A methionine on the last helix of a tubulin/FtsZ GTPase domain-containing protein, from unclassified Burkholderiales, is the landmark of this site. The binder, a nanobody, is modelled touching it while laying its CDR3 loop along the target's first strand. The structures and binding effects described here all come from computation, and none has been measured.

Target sequence: MADTEMVILVAGLGGGTGSGVTPIMARLARAAGALTVATVVTPFEFEGEARSRTADTAIHHLKREADLLVRFSNQELMEATGDGIDQGKFFDLQNQRIAACLCELMNGNANAART

Starting nanobody: QVQLQESGGGLVAAGGSLRLSCAASGNTSNIRYMGWYRQAPGKERELVASISSDGSTIYADSVKGRFTISRDNAKNTVYLAMASLKPEDTAVYYCAALRYEVDDTGPIIIRIKRYWGQGTQVTVSS

Predicted structure:
Amino acid sequence: MADTEMVILVAGLGGGTGSGVTPIMARLARAAGALTVATVVTPFEFEGEARSRTADTAIHHLKREADLLVRFSNQELMEATGDGIDQGKFFDLQNQRIAACLCELMNGNANAART
Amino acid sequence: QVQLQESGGGLVAAGGSLRLSCAASGNTSNIRYMGWYRQAPGKERELVASISSDGSTIYADSVKGRFTISRDNAKNTVYLAMASLKPEDTAVYYCAALRYEVDDTGPIIIRIKRYWGQGTQVTVSS
């Protein structure tokens, strides 16, 4: 895509503010001509069904509004890391995964021959 | 917002050297990458070299070992030293700068905008 601007949105979903605002920001950024990437974190199942439904609704909208959607599920990471990981180490790991993804997105834009 | 001014192009014999300069002015805060692209007649614009504000560099394979990019952060200026020039290096050379803006008052928004210079011609005669 021959865009002159890229917008990367990073949000945790499941709460009202992040889930409500993020799709609106994606639509506005894309309408303004930016290549729009939404990078989102979805909640744990133990946070309750209401938070999961709120996140799912936001994802449904983001699939339409953003050019790219990158999803990081807290539940999937918890299942992959197994029992015994402490909370601090868990979130460090998730943040490291998200940071690596963001670095690749930013480096790709810097190296791409797009205008 | 950001204006880029190239200089240093011209006509040079094969095997010769040139040094391109590009100065950024205007809103130069958070210019994370500066670099050079080139476009030969009938070809797409291609990345030649880029340098980040921390000094990390990337070169196109076709210029590795012959071109050196450098940056003076205090002057917001990027340089391309071109040596062992070949006729295939003939192109319009464009300076580019990537400015990053981060807004973290809600969802984190990273806005990346690329600015272009007007280009400077480099012609390498055989």

Numbering runs sequentially along each chain, with no antibody scheme, making that methionine the target's Met106. Mutations are always in the nanobody, and each mutant is compared with the parent sequence, the best design up to that point.

## Position 111

Is the Arg111→His mutant predicted to outperform the parent sequence at binding? No, it underperforms. Arg111, in CDR3, forms a salt bridge with target Glu5, whereas the mutant cannot be placed reliably on the target. Histidine is shorter and mostly uncharged, so it may be a poor substitute beside this acidic residue.

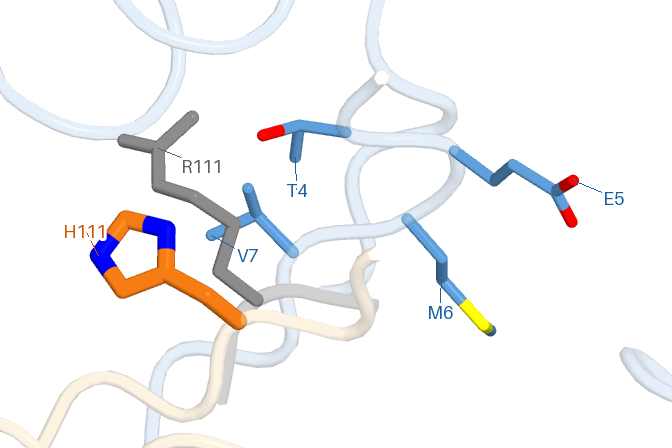
Arg111→His near target Glu5 and Met6, with the old side chain gray, the new one orange and the target's residues blue. In every panel, a dashed line is a polar contact in that particular model; a bond that most other predictions lack is treated as absent in the text.

## Positions 100, 108 and 109

How is predicted binding affected by Tyr100→Phe/Ile108→Pro/Ile109→Val? Negatively, and the binding mode becomes uncertain. In the parent's CDR3, Tyr100 hydrogen-bonds to the backbone of target Met106, Ile108 pairs backbones with target Val10, and Ile109 rests against target Leu9 and Met25. Phenylalanine lacks the hydroxyl, proline lacks the backbone NH used in strand pairing, and valine is shorter. Any of these could contribute.

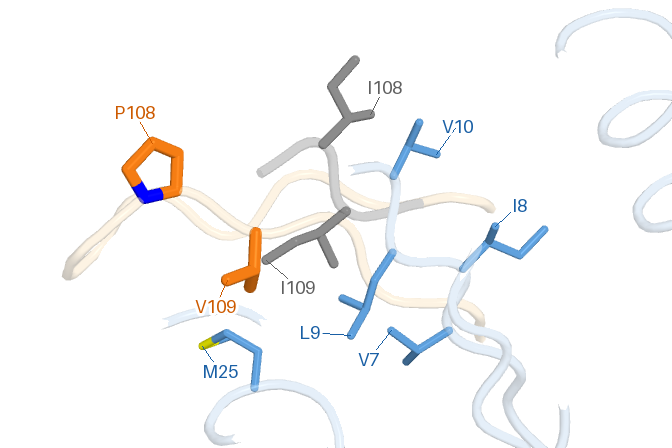
Ile109→Val and Ile108→Pro, overlaid on the parent's pose, near target Leu9, Val10 and Met25.

## Positions 108, 109 and 111

Does Ile108→Tyr/Ile109→Leu/Arg111→Lys leave predicted binding unchanged? No, it goes down, and no dependable pose emerges. The two isoleucines lie against target Val10, Leu9 and Met25, and their β-branched shape favors an extended strand, a preference leucine shares less. Tyrosine adds bulk, while lysine keeps the charge facing target Glu5 with less reach. The effects cannot be separated.

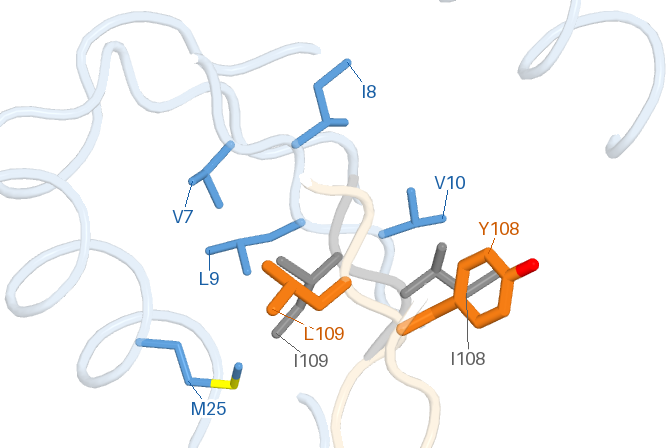
Ile109→Leu and Ile108→Tyr beside target Leu9, Val10 and Met25.

## Position 112

Will Ile112→Phe let the binder engage the target more strongly? No, less strongly, according to the prediction. Ile112 of CDR3 meets target Met6 through both backbone hydrogen bonding and side-chain packing, while the mutant has no well-defined pose. The ring is hydrophobic too, but may be too broad and rigid for the space.

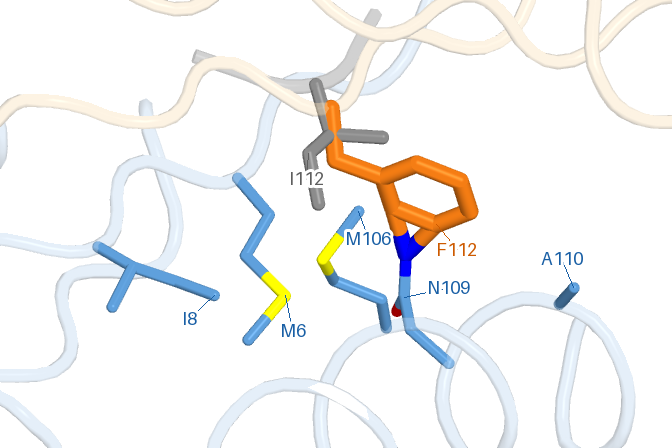
Ile112→Phe among target Met6, Ile8 and Met106.

## Position 113

Is the nanobody expected to be a worse binder after Lys113→Arg? Yes, it binds worse in the model. Lys113 of CDR3 lies against target Glu5, and with arginine the complex is no longer predicted with confidence. The positive charge is preserved, and the contacts do not explain the loss.

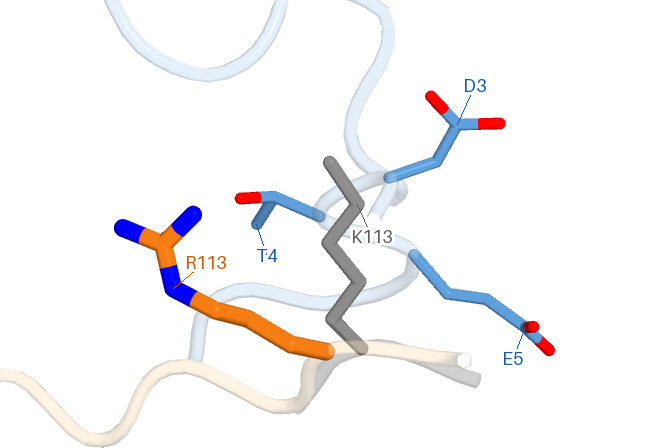
Lys113→Arg beside target Asp3, Thr4 and Glu5.

## Positions 33, 107 and 114

Does the Tyr33→Trp/Pro107→Ile/Arg114→Lys mutant outperform the parent sequence in predicted binding? Yes, by a wide margin, and it becomes the new parent. In CDR3, Pro107 reaches only target Val21, whereas isoleucine also meets Ala11 and Met25, plausibly filling this hydrophobic patch better.

The other contacts look less promising. In CDR1, Trp33 gives up tyrosine's contacts with target Asn107 and Ala110. Lys114 loses arginine's hydrogen bonds, including one to target Thr4, and sits near the like-charged target Arg114. The binder's Arg111 loses its salt bridge to target Glu5, whose backbone now pairs with Ile112. Position 107 offers the clearest explanation, but the gain belongs to all three mutations together.

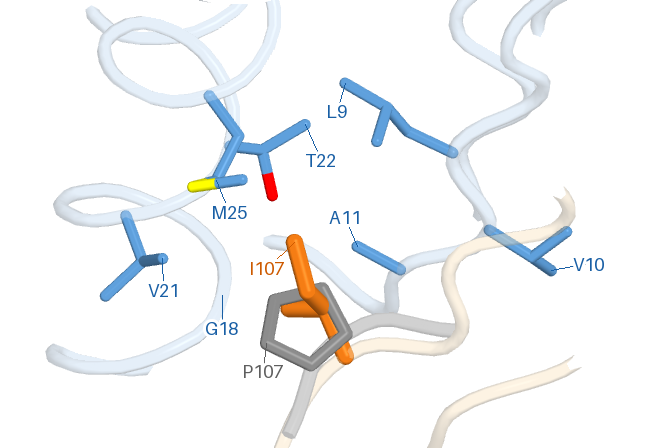
Pro107→Ile among target Ala11, Val21, Thr22 and Met25.

## Position 58

How does Ile58→His affect predicted binding? It doesn't, really, so the parent stays. Ile58, in CDR2, only grazes target Asn111, while histidine lies against target Arg114 and hydrogen-bonds to it. That residue is in the target's presumably flexible tail, where an added contact may be worth little.

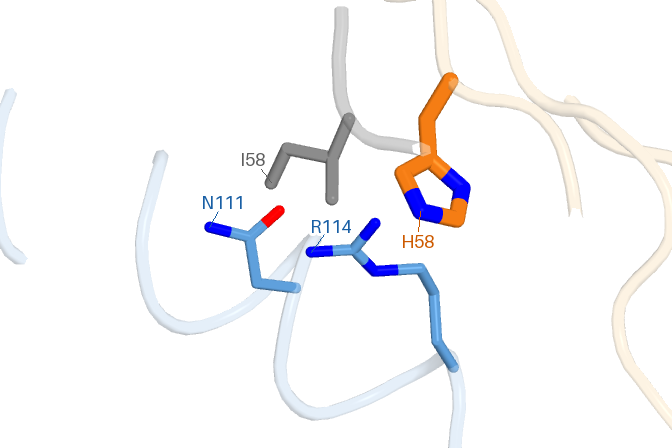
Ile58→His near target Asn111 and Arg114.

## Positions 98, 100 and 114

Does Leu98→Ser/Tyr100→Leu/Lys114→Gln leave predicted binding unchanged? Yes, about unchanged, and the mutant is not kept. In CDR3, Ser98 loses leucine's faint contact with target Ala110, and Leu100 retains little of tyrosine's hold on target Met106. Gln114 removes the like-charge pairing with target Arg114 and bonds backbones with target Thr4. The pose shifts, bringing framework Arg45 and Trp116 onto target Met1 and breaking the bond between Ile112 and target Glu5. Gains and losses may cancel.

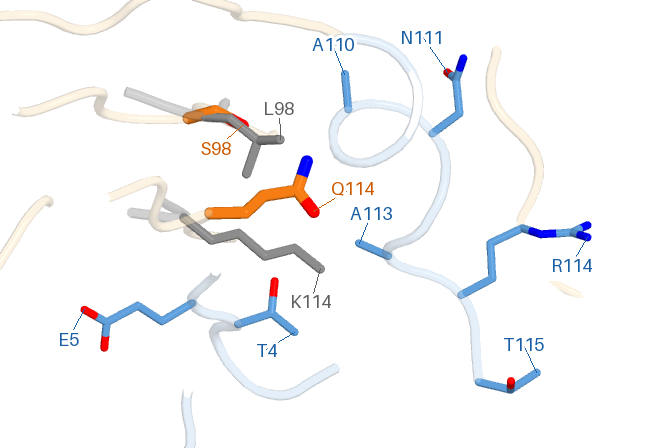
Lys114→Gln and Leu98→Ser near target Thr4, Ala110 and Arg114.

## Positions 54, 107 and 109

Will Asp54→Ser/Ile107→Phe/Ile109→Tyr let the binder engage the target more strongly? No, the predicted engagement is far weaker, with no trustworthy pose. Asp54, in CDR2, has no consistent contact to lose. Ile107, however, sits among target Ala11, Val21 and Met25, and Ile109 against target Leu9. Aromatic rings may crowd these surfaces, though neither is tested alone.

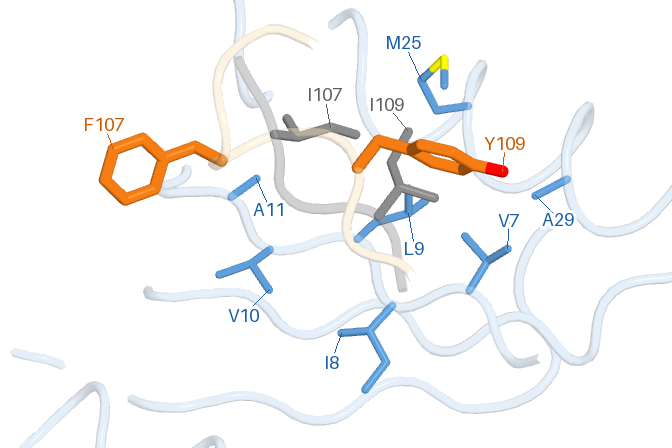
Ile107→Phe and Ile109→Tyr near target Leu9, Ala11 and Met25.

## Position 112 again

Is the nanobody a worse binder after Ile112→Leu? No, it is predicted to bind better, and the mutation is carried forward. Leucine loses the backbone bond to target Glu5 but keeps the one to Met6, and its packing extends from Met6 to Ile8 and Met106. In CDR1, Arg32 now leans on target Met106 and Trp33 hydrogen-bonds to its backbone. An aliphatic chain of this size seems able to bridge the target's strand and helix.

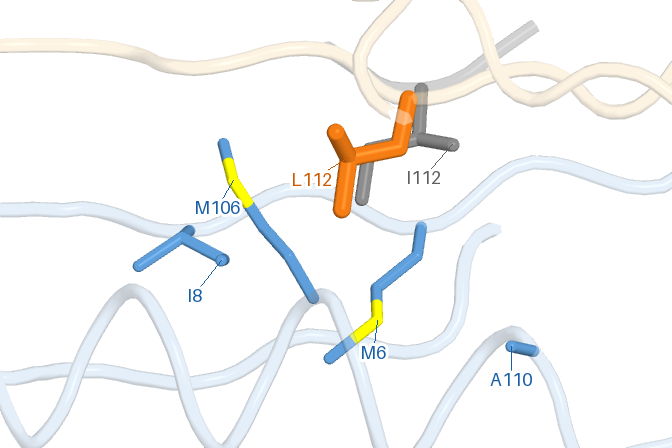
Ile112→Leu among target Met6, Ile8 and Met106.

## Positions 106, 108 and 112

Is the Gly106→Ile/Ile108→Asn/Leu112→Trp mutant predicted to outperform the parent sequence? No, it underperforms badly and has no settled pose. The binder's Gly106 just brushes target Thr17, and may lend CDR3 flexibility that isoleucine cannot. Asparagine puts a polar group where Ile108 covers target Val10, and tryptophan may overfill Leu112's place among target Met6, Ile8 and Met106. The responsibility could lie with any of them.

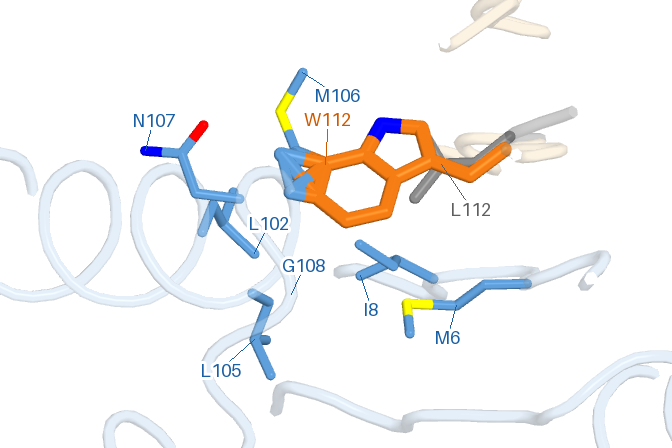
Leu112→Trp near target Met6, Ile8 and Met106.

## Position 110

How is predicted binding affected by Ile110→Gln? Very negatively. Ile110 pairs backbones with target Ile8 in the middle of the CDR3 strand, and the mutant cannot be docked convincingly. Glutamine could make the same backbone bond, so the likelier problem is a polar, less strand-favoring side chain in hydrophobic surroundings.

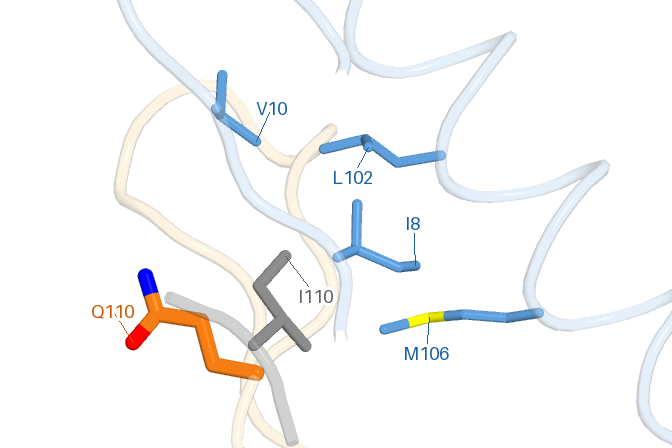
Ile110→Gln, overlaid on the parent's pose, near target Ile8, Val10, Leu102 and Met106.

## Position 111 again

Does Arg111→Trp leave predicted binding unchanged? No, it falls steeply, and the pose becomes unreliable. In this parent, Arg111 has no salt bridge and only skims target Met6 and Val7, so its contacts do not explain the drop. Perhaps a long, flexible, charged side chain suits this edge of the interface better than a ring.

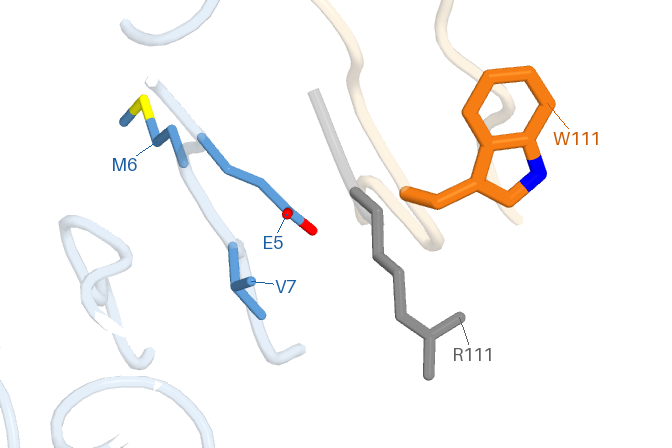
Arg111→Trp, overlaid on the parent's pose, beside target Glu5, Met6 and Val7.

## Positions 32, 98 and 112

Will Arg32→Tyr/Leu98→Gln/Leu112→Ile let the binder engage the target more strongly? Yes, more strongly in the prediction, and this mutant becomes the parent. Leu98 makes only glancing contact with target Met106 and Asn109, whereas glutamine's amide suits the end of this helix: it hydrogen-bonds to Asn109 and the Met106 backbone, and also lies against Met106. Tyr32 takes over arginine's contact with target Met106, and Ile112 keeps all of leucine's contacts. Gln98 is the likeliest contributor, although this mutant does not isolate it.

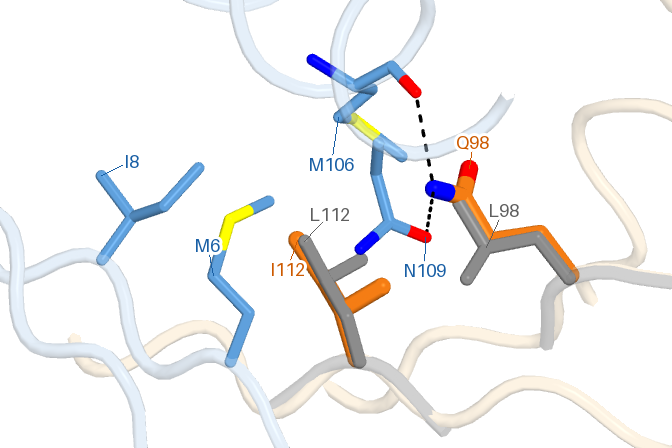
Leu112→Ile and Leu98→Gln near target Met6, Ile8, Met106 and Asn109.

## Position 32

Is the nanobody a worse binder after Tyr32→Val? Yes, it is predicted to bind worse. Tyrosine rests on target Met106, while valine makes only a slight contact with target Ala110. The binder's Trp33 and Gln98 lose their hydrogen bonds to the Met106 backbone. Framework Tyr37 loses its bond to target Ala110 and meets target Arg114 instead. A long side chain here, whether tyrosine or arginine, appears to steady its neighbors against the helix.

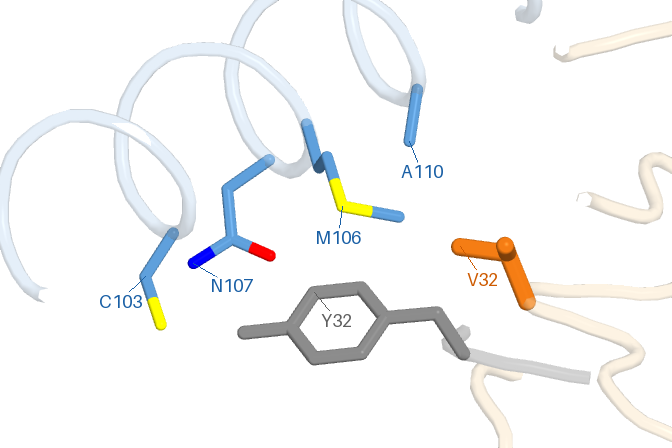
Tyr32→Val near target Met106, Asn107 and Ala110.

## Positions 52, 58 and 112

Does the Ser52→Ile/Ile58→Asn/Ile112→Gln mutant outperform the parent sequence? No, its predicted binding is far poorer, and its placement is uncertain. Ser52 and Ile58, in CDR2, are only in light contact with target Asn107. Ile112 sits among target Met6, Ile8 and Met106, where a polar amide would probably be costly to bury. That makes Gln112 the main suspect, without clearing the other two.

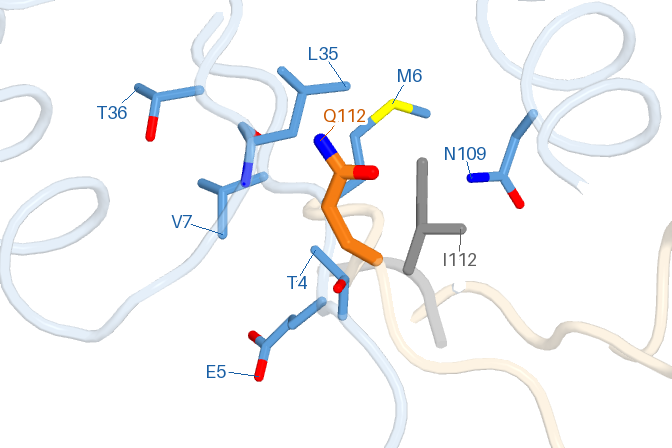
Ile112→Gln, overlaid on the parent's pose, near target Glu5, Met6 and Val7.

## Position 98

How does Gln98→Ile affect predicted binding? Negatively, and by a lot. Glutamine hydrogen-bonds to target Met106 and Asn109, while isoleucine makes no lasting contact. Tyr32 and Trp33 also lose hold of target Met106, and Ile107 of target Thr22, though Ile112 regains its backbone bond to target Glu5. This suggests that the amide helps organize the interface. Since earlier parents manage with leucine, isoleucine's β-branching may add to the cost.

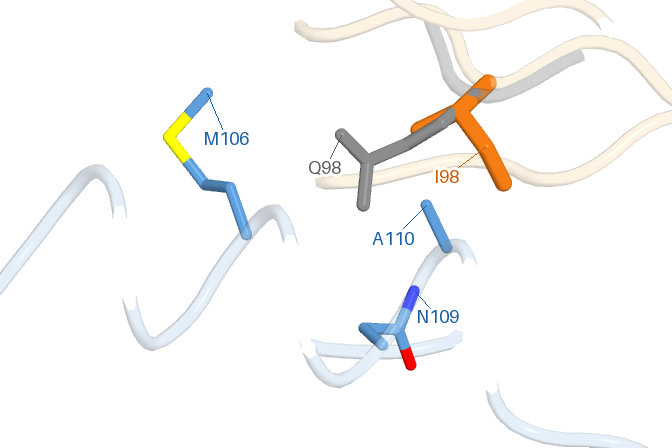
Gln98→Ile near target Met106, Asn109 and Ala110.

## Positions 50, 111 and 114

Does Ser50→Leu/Arg111→His/Lys114→Gln leave predicted binding unchanged? No, it drops sharply, leaving no credible pose. Ser50, in CDR2, just reaches target Ala110, where leucine may lack room. Arg111 skims target Glu5, Met6 and Val7, and Lys114 now lies against target Asn109 and hydrogen-bonds to its backbone. His111 is unfavorable alone in the starting design, while Gln114 is tolerated in an earlier combination, but neither result settles the cause here.

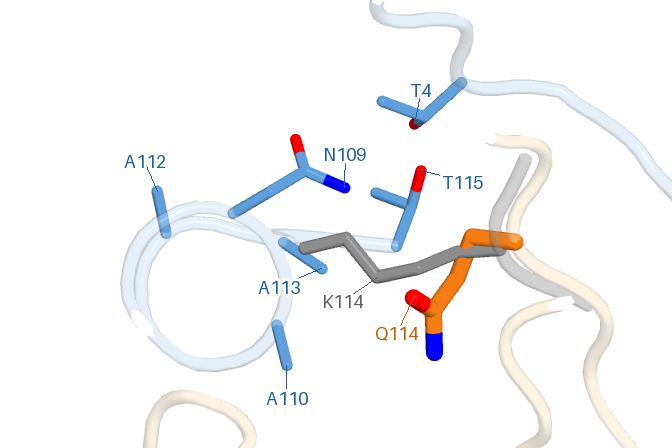
Lys114→Gln near target Thr4, Asn109 and Ala110.

## What the predictions favor

The best design carries Arg32→Tyr/Tyr33→Trp/Leu98→Gln/Pro107→Ile/Arg114→Lys, with position 112 back at isoleucine. Its interface is modelled confidently, and it is predicted to bind far better than the starting nanobody.

Final nanobody: QVQLQESGGGLVAAGGSLRLSCAASGNTSNIYWMGWYRQAPGKERELVASISSDGSTIYADSVKGRFTISRDNAKNTVYLAMASLKPEDTAVYYCAAQRYEVDDTGIIIIRIKKYWGQGTQVTVSS

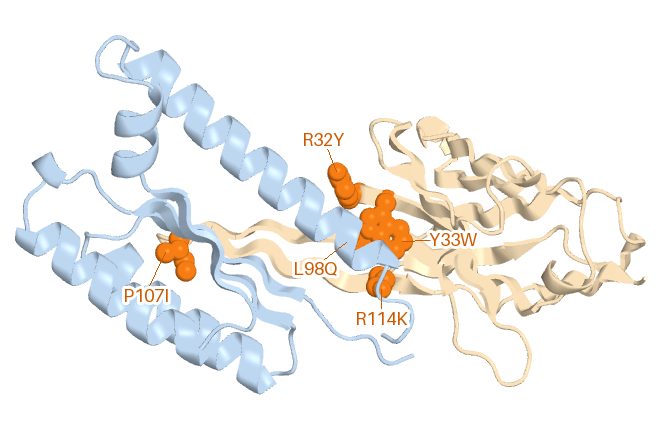
The final complex, with the target pale blue, the binder pale orange and the side chains that differ from the start as orange spheres.

The predictions favor a CDR3 strand whose residues 108, 110 and 112 pair backbones with target Val10, Ile8 and Met6. Its side chains are best kept aliphatic: isoleucine at 107 for target Ala11, Val21, Thr22 and Met25, isoleucine at 108 to 110, and isoleucine or leucine at 112 to reach across to target Met106.

Around that methionine, they favor a long side chain such as tyrosine at binder position 32, and glutamine at 98 to hydrogen-bond with the helix. Trp33, Tyr37, Tyr100 and Lys114 add contacts along target residues 106 to 113, and Trp116 meets target Met1 and Asp3, though their separate worth is untested. Arg111 and Lys113 are best retained despite their modest contacts.

The changes to avoid are an aromatic ring at 111 or 112, glutamine at 110, and a β-branched residue like valine at 32 or isoleucine at 98. Proline, polar residues and rings elsewhere in the 107 to 112 stretch also look unfavorable, although that evidence comes only from combined mutations.